Q: The target is 4-oxalocrotonate tautomerase from Hyphomicrobiales: MSTNTQTTEKFIVIPYRKNRRNLTAAEMRPAQTEESAKRIAGLMAERFAGVVAYAVVVDEESGDMNEPRLLASYGEVPAAQED

The starting nanobody is: QVQLQESGGGLVQAGGSLRLSCAASGRTVSNYVTGWYRQAPGKEREFVATILLVEFTIYADSVKGRFTISRDNAKNTVYLQMNSLKPEDTAVYYCAAADLLTYIFRNRGGRGFGYWGQGTQVTVSS

A model of the two together, with the target as the first chain:
């Protein structure tokens, strides 16, 4: 059974490498659940300077994403809002 | 910096198919959010589809089931396969790209996309 919705929750894990003083996003990874995103982030943290996992809600009418919800953060990651 | 070049537009009869391509240069599309938007004369630009990852795609309700967005990382290209085309699909189609965090945090009506192509015309005759 499914429901008709115009929004969908998605989970993304973003690893970061440090190059001199700059953090650069490496290849991001999708996750199917909040729990999986947290687990993947923890595992990736062993190989990257930083890792962050977000939940996002996608507005299918506009393609816009709602403000992301932080699920996990390891090491060195960019500030949640770039200044 | 990313530069985007659309191709594949043209004239097609209703019910037909076209595949649009968005070739990127500068940076790879695998680390970017890529989307397709379209604009008919006298109308506002509207959302068509977005791809973040292979299994993270988003479609406007008006195109679901008919259009498919995909990415070929080896060719640094994003595609829009358009099937069962209708006259109301007639528009200039633009591809757009954004850095993931910029898109996630600053997205509003497509404004989170910082790089845009020049557009390719799709005309669907009845």
């Amino acid at each position: 059974m499914s429901t008709n919705t115009q929004t969908t929750e998605k989970f993304i894990v973003i690893p970061y490498r440090k190059n001199r003083r700059n953090l650069t996003a490496a290849e991001m990874r999708p996750a199917q659940t909040e729990e999986s995103a947290k687990r993947i982030a923890g595992l990736m943290a062993e190989r990257f300077a930083g890792v962050v996992a977000y939940a996002v809600v996608v507005d299918e009418e506009s393609g816009d994403m709602n403000e992301p919800r932080l699920l996990a953060s390891y090491g060195e990651v960019p500030a949640a809002q770039e200044d | 910096q990313v530069q985007l070049q659309e191709s594949g537009g043209g004239l097609v009869q209703a019910g037909g198919s076209l595949r649009l391509s968005c070739a990127a240069s500068g940076r790879t599309v695998s680390n970017y959010v890529t989307g397709w938007y379209r604009q008919a004369p006298g109308k506002e630009r509207e959302f068509v589809a977005t791809i973040l990852l292979v299994e993270f795609t988003i479609y406007a309700d008006s195109v679901k089931g008919r259009f498919t967005i995909s990415r070929d990382n080896a060719k640094n290209t994003v595609y829009l396969q358009m099937n069962s085309l209708k006259p109301e699909d007639t528009a200039v189609y633009y591809c757009a790209a954004a850095d993931l965090l910029t898109y996630i945090f600053r997205n509003r009506g497509g404004r989170g996309f910082g790089y845009w192509g020049q557009g390719t015309q799709v005309t669907v005759s009845s």

A: The structures and binding outcomes discussed here all come from a prediction model and are not measurements.

Q: Numbering each chain sequentially, round 1 changes binder Leu53 to Ser in CDR2. What happens?

A: It is predicted to improve binding and becomes the baseline. Leucine lies against target Met28 and Pro30, serine against Glu27 and Met28. Binder Val54 gains a backbone hydrogen bond to target Glu27, and binder Asn31 bonds to the backbone of target Ala25. The smaller side chain may let these loops settle closer, although CDR3 gives up some packing.

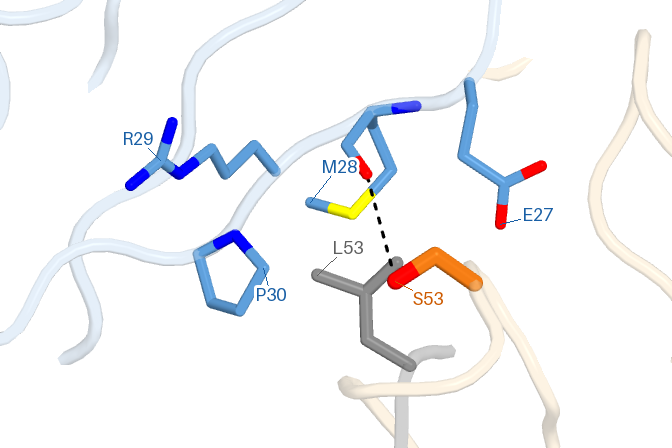
Leu53 to Ser, with the old side chain gray, the new one orange, and target Glu27, Met28 and Pro30 blue. Dashes in these pictures mark polar contacts in a single prediction; the text goes by what most predictions agree on, which may be fewer bonds.

Q: Round 2 pairs Ile58 to His in CDR2 with Leu100 to Met in CDR3. How does that fare?

A: Predicted binding is about the same, so the baseline stays. Histidine still meets target Val58, and methionine, greasy like leucine, still covers target Ile14 and Met28. Each seems an adequate stand-in.

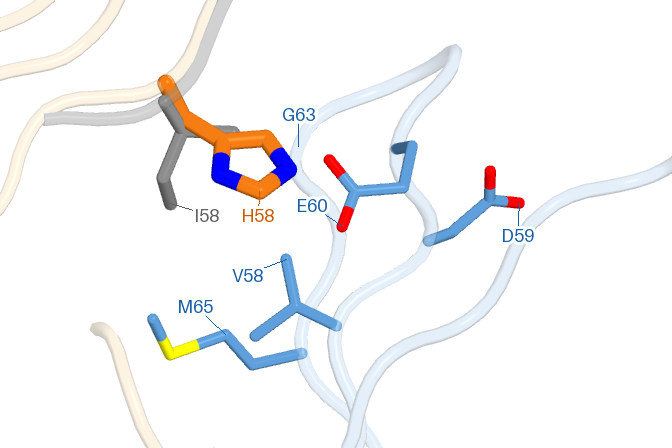
Ile58 to His beside target Val58, Glu60 and Met65.

Q: What about Ser53 to Phe in round 3?

A: By the model, this design is far less likely to bind, and it is dropped. The ring reaches target Ile12, Met28, Arg29 and Pro30, but serine's contact with Glu27 goes, as does the backbone bond from binder Val54. Bulk here probably displaces the loop, so touching more of the target need not help.

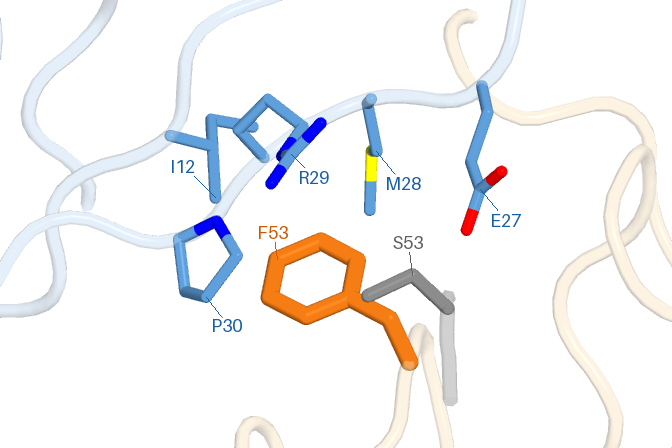
Ser53 to Phe among target Ile12, Glu27, Met28 and Pro30.

Q: Round 4 takes Asn107 to Gln in CDR3. What follows?

A: Expected binding hardly moves, and the mutation is not kept. Both amides hydrogen-bond to target Asp64, and the longer glutamine also rests against it, with no evident benefit.

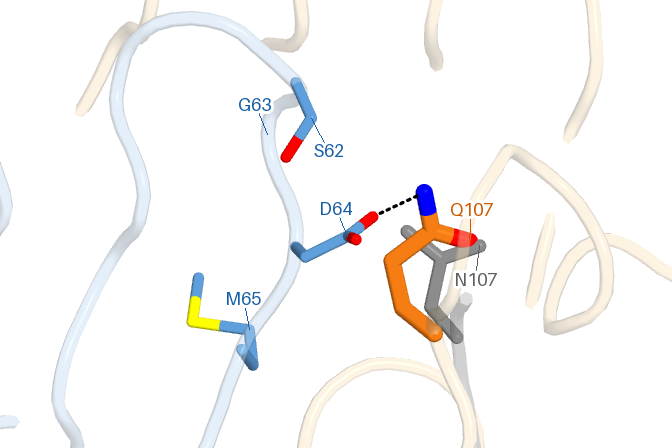
Asn107 to Gln near target Gly63 and Asp64.

Q: And Gly109 to Phe, further along CDR3, in round 5?

A: The model sees little difference, so the baseline stands. This position bonds to target Asp64 through its backbone, which either residue can supply. The ring finds no lasting partner.

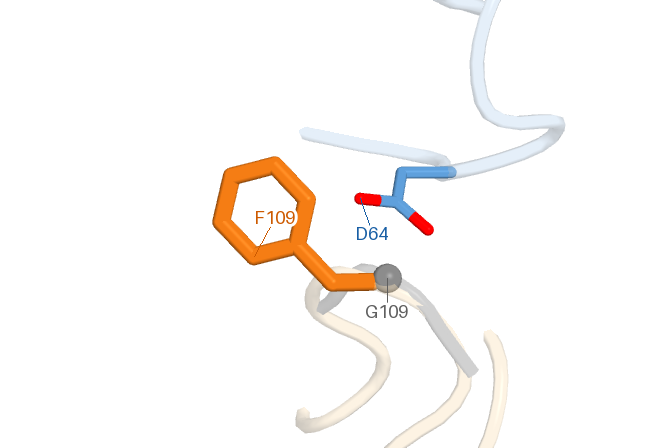
Gly109 to Phe next to target Asp64.

Q: Round 6 combines Ser53 to Arg with Leu100 to Ser. What is the result?

A: The pair is predicted to impair binding severely and is discarded. Arginine forms a salt bridge with target Glu27 but sits near the like charge of target Arg29, and binder Val54 loses its backbone bond. Ser100 only grazes target Ile14 and Met28, which leucine covered. Crowding, repulsion or lost hydrophobic packing could each contribute.

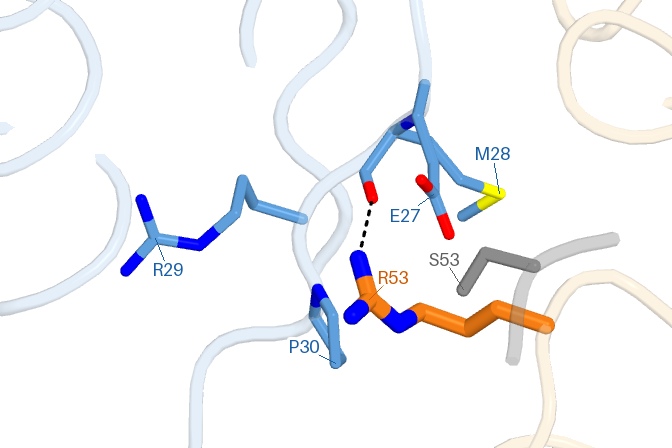
Ser53 to Arg with target Glu27, Met28, Arg29 and Pro30.

Q: In round 7, Asn31 to Thr in CDR1 comes with Leu100 to Val. How do they do?

A: Together they make binding more likely, by the model, and both join Ser53 in the baseline. Threonine packs against target Ala25, where asparagine bonded to the backbone. Valine holds on to target Ile14 and Met28, preserving the nonpolar contact that serine gave up. Binder Leu52 also gains target Ile12, and binder Ile104 gains Val56. Neither mutation can be credited alone. The backbone bond from binder Val54 disappears here too, so it seems dispensable.

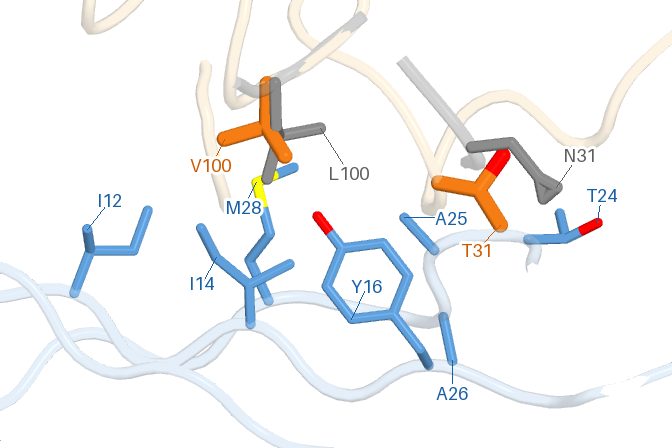
Leu100 to Val and Asn31 to Thr, with target Ile14, Ala25 and Met28.

Q: Round 8 makes Leu101 to Phe and Arg108 to Ser, both in CDR3. What is their effect?

A: They are predicted to impair binding, and neither is retained. Leucine touches target Tyr54 and Pro78, whereas phenylalanine leaves Tyr54 and lies along Pro78, Ala79 and Ala80. Binder residue 108 only skims target Asp64 either way. The shifted packing is a plausible cause, though it is not isolated.

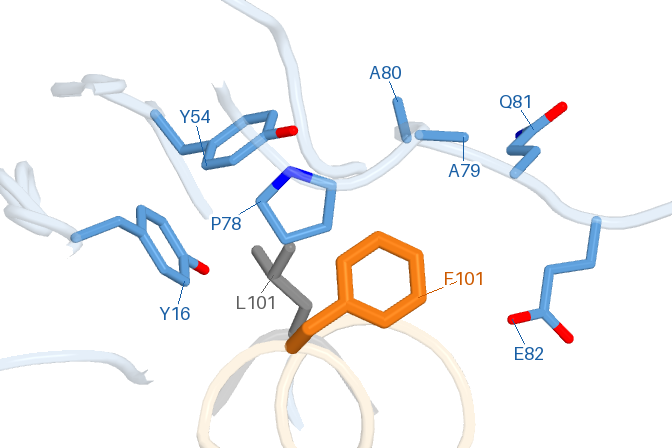
Leu101 to Phe near target Tyr54, Pro78, Ala79 and Ala80.

Q: What comes of round 9, Val33 to Ile in CDR1 plus Ile104 to Val in CDR3?

A: The model rates this variant less likely to bind, so it is set aside. Binder residue 33 makes no consistent contact in either form. Ile104 sits against target Val56 and Pro68, which valine, a carbon shorter, scarcely reaches. That hydrophobic patch may need the extra length.

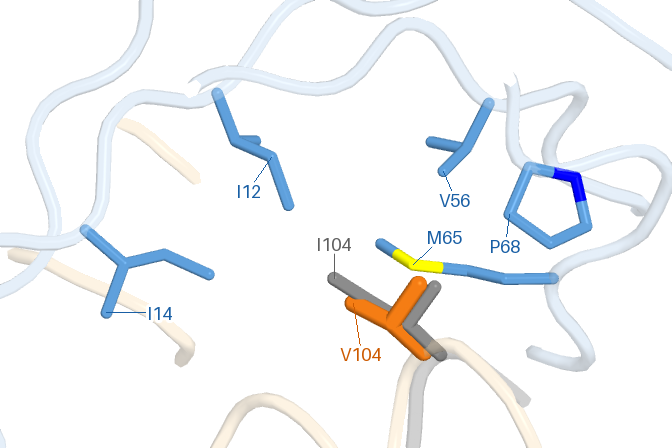
Ile104 to Val facing target Ile12, Val56, Met65 and Pro68.

Q: Round 10 is Gly110 to Lys in CDR3. What does the model say?

A: It predicts impaired binding, and the baseline is unchanged. Glycine brushes target Asp64, while lysine finds no stable partner despite that acid's opposite charge. The contacts do not explain the decline.

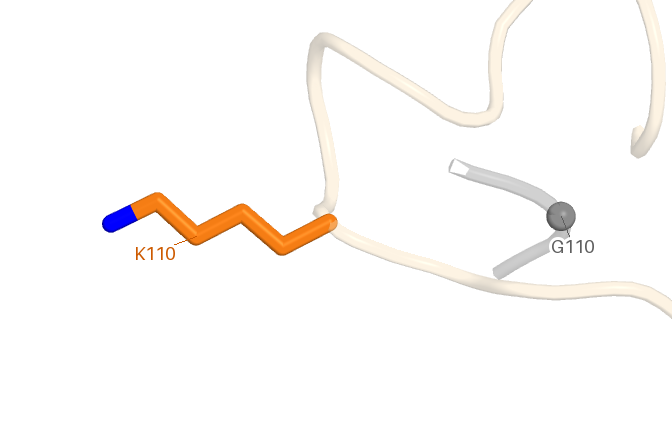
Gly110 to Lys, with the old binder laid onto the new pose and no target residue close enough to draw.

Q: How about Val54 to Pro, in CDR2, for round 11?

A: Binding is about as likely as before, by the model, and valine stays. In this baseline neither residue steadily engages the target, which may be why proline's rigid ring is tolerated.

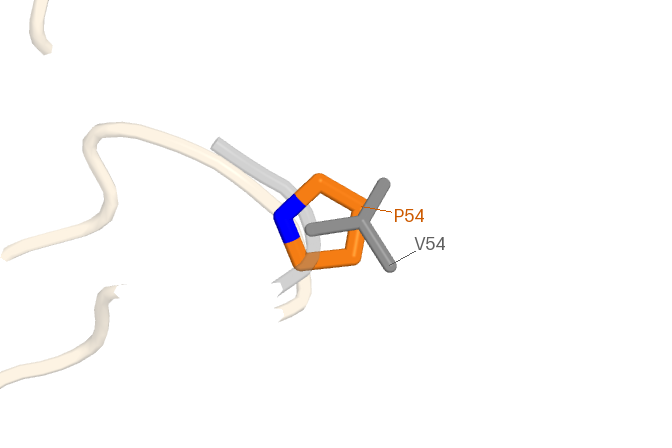
Val54 to Pro, with no target residue near enough to show.

Q: Round 12 joins Leu52 to Ser in CDR2 with Tyr103 to Arg in CDR3. Where does that lead?

A: To a design far less likely to bind, by the model, and it goes no further. In the baseline, Leu52 contacts target Ile12 and Met65, while Tyr103 leans on Met65 and bonds to the backbone of target Gly63. The variant cannot be placed reliably, so its contacts are unknown. Polar replacements presumably suit the greasy surface around Met65 poorly.

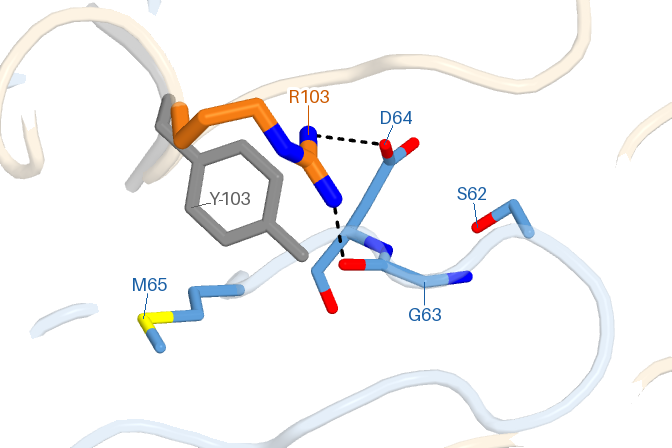
Tyr103 to Arg with target Gly63, Asp64 and Met65.

Q: Round 13 puts Phe105 to Arg and Gly109 to Lys into CDR3. What happens?

A: Predicted binding stays level, and neither is adopted. Phenylalanine rests on target Tyr54 and Pro68. Arginine packs against Tyr54 and Ala80 and hydrogen-bonds to the tyrosine, perhaps compensating for the ring. Lys109 keeps the backbone bond to target Asp64, as phenylalanine did there.

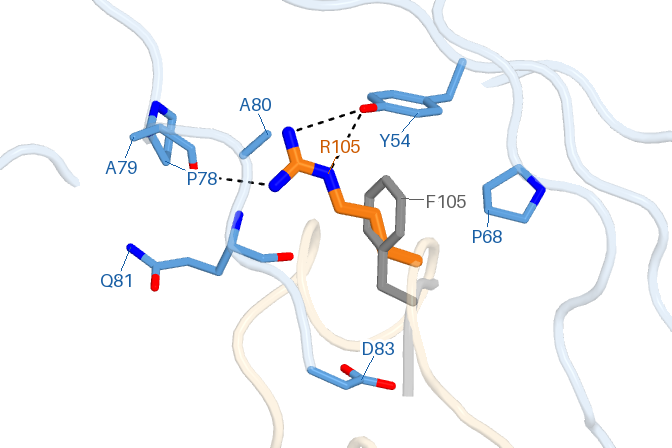
Phe105 to Arg beside target Tyr54, Pro68 and Ala80.

Q: And Leu52 to Val with Ile104 to Pro in round 14?

A: These are predicted to impair binding greatly and are left behind. Valine retains target Ile12 and Met65 and adds Met28, but proline abandons target Val56 and Pro68 for Tyr54. Binder Tyr103 also loses its bond to target Gly63. Proline may distort CDR3, though a cost from valine cannot be excluded.

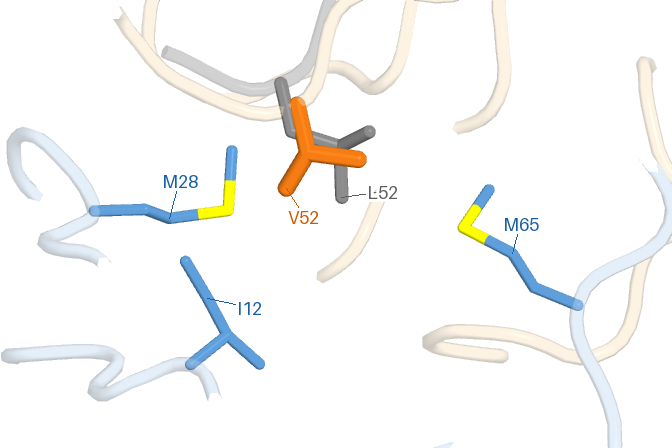
Leu52 to Val among target Ile12, Met28 and Met65.

Q: Round 15 brings Val100 to Tyr and Gly110 to Leu. How does it compare?

A: The combination is predicted to improve binding and becomes the baseline. Tyrosine keeps valine's contacts with target Ile14 and Met28 and extends to Ala25. Binder Phe56 gains target Met28, and binder Asn107 bonds to the backbone of target Gly63. Leu110 has no persistent contact, so fuller coverage by the aromatic ring is the likelier explanation, although the two mutations are not separated.

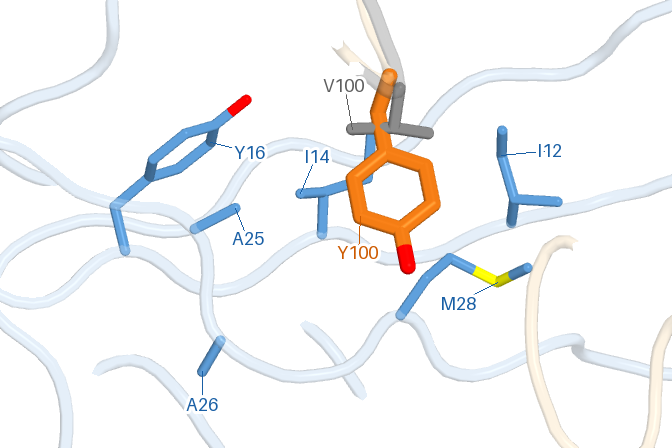
Val100 to Tyr against target Ile14, Ala25 and Met28.

Q: What do Ile58 to Trp and Phe105 to Gly do in round 16?

A: They leave the design much less likely to bind, by the model, so the baseline holds. Tryptophan keeps target Val58 and Glu60 and adds Met65. Glycine gives up the ring's packing on target Tyr54, Pro68 and Gln81. Uncovering that patch may be the main cost, but tryptophan's bulk could matter too.

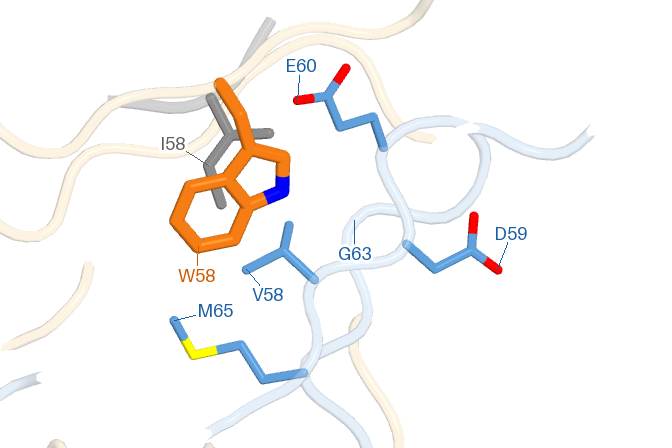
Ile58 to Trp near target Val58, Glu60 and Met65.

Q: Round 17 has Ser30 to Ile in CDR1 and Tyr103 to Glu. What is the outcome?

A: A large impairment of binding is predicted, and both are dropped. Binder residue 30 remains at the fringe of target Ala26 and Glu27. Glutamate still touches target Met65 but lacks tyrosine's bond to Gly63, and binder Asn107 loses its bond there as well. An acid near target Asp64 may also be unfavorable.

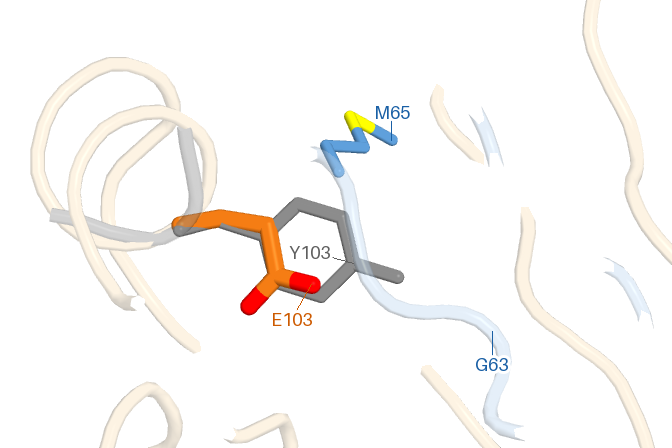
Tyr103 to Glu beside target Gly63 and Met65.

Q: In round 18, Phe56 to His in CDR2 accompanies Phe105 to Trp. How do they fare?

A: The model makes binding far less likely, and neither is carried forward. Histidine keeps target Lys10, Met28 and Pro30 but loses Ile12 and Met65. Tryptophan preserves the old contacts at 105 and adds a hydrogen bond to target Tyr54. This suggests, without proving, that the smaller, more polar ring at 56 is responsible.

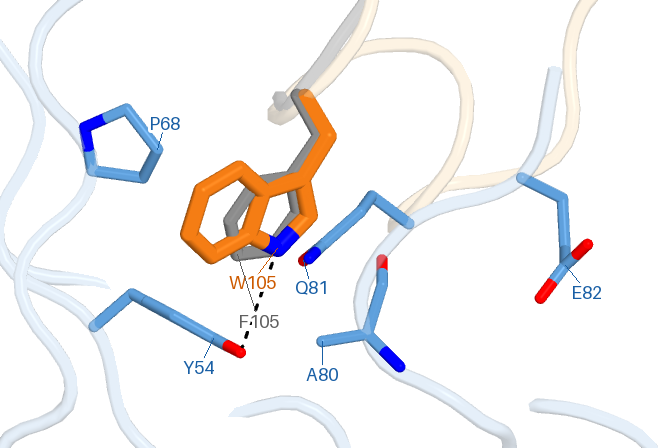
Phe105 to Trp with target Tyr54, Pro68, Ala80 and Gln81.

Q: Which design ranks highest overall?

A: The one from round 15, which the model finds far more likely to bind than the start. It carries Asn31 to Thr, Leu53 to Ser, Leu100 to Tyr and Gly110 to Leu: QVQLQESGGGLVQAGGSLRLSCAASGRTVSTYVTGWYRQAPGKEREFVATILSVEFTIYADSVKGRFTISRDNAKNTVYLQMNSLKPEDTAVYYCAAADYLTYIFRNRGLRGFGYWGQGTQVTVSS

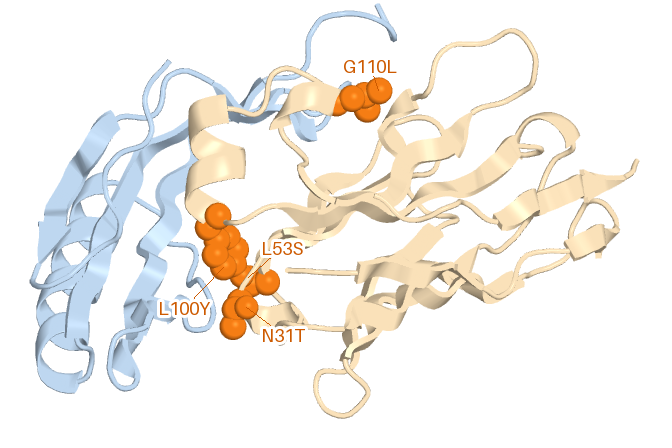
The whole final complex, with the target pale blue, the binder pale orange and side chains that differ from the start as orange spheres.

Q: What does this target want from a binder?

A: The predictions favor hydrophobic coverage of its strands. Binder Leu52 and Phe56 gather around target Met28 and Met65, Ile58 covers target Val58, and Tyr100 spans target Ile14, Ala25 and Met28. Binder Leu101, Ile104 and Phe105 cover the patch formed by target Tyr54, Val56, Pro68 and Pro78. Position 100 appears to accept aliphatic or aromatic side chains, and 105 one large enough to reach Tyr54.

Polar contacts border this core. Binder Tyr103 and Asn107 bond to the backbone of target Gly63, and the backbone of binder residue 109 bonds to target Asp64 with every side chain tried. The nanobody's framework residues Lys64 and Arg71 form salt bridges with target Glu60 and Glu27, respectively.

From single mutations, the predictions favor a small serine over bulky residues at binder position 53 and disfavor lysine at 110. Less certainly, because the mutations come in pairs, they argue against polar replacements at 52 and 56, serine at 100, phenylalanine at 101, charge at 103, valine or proline at 104, and glycine at 105.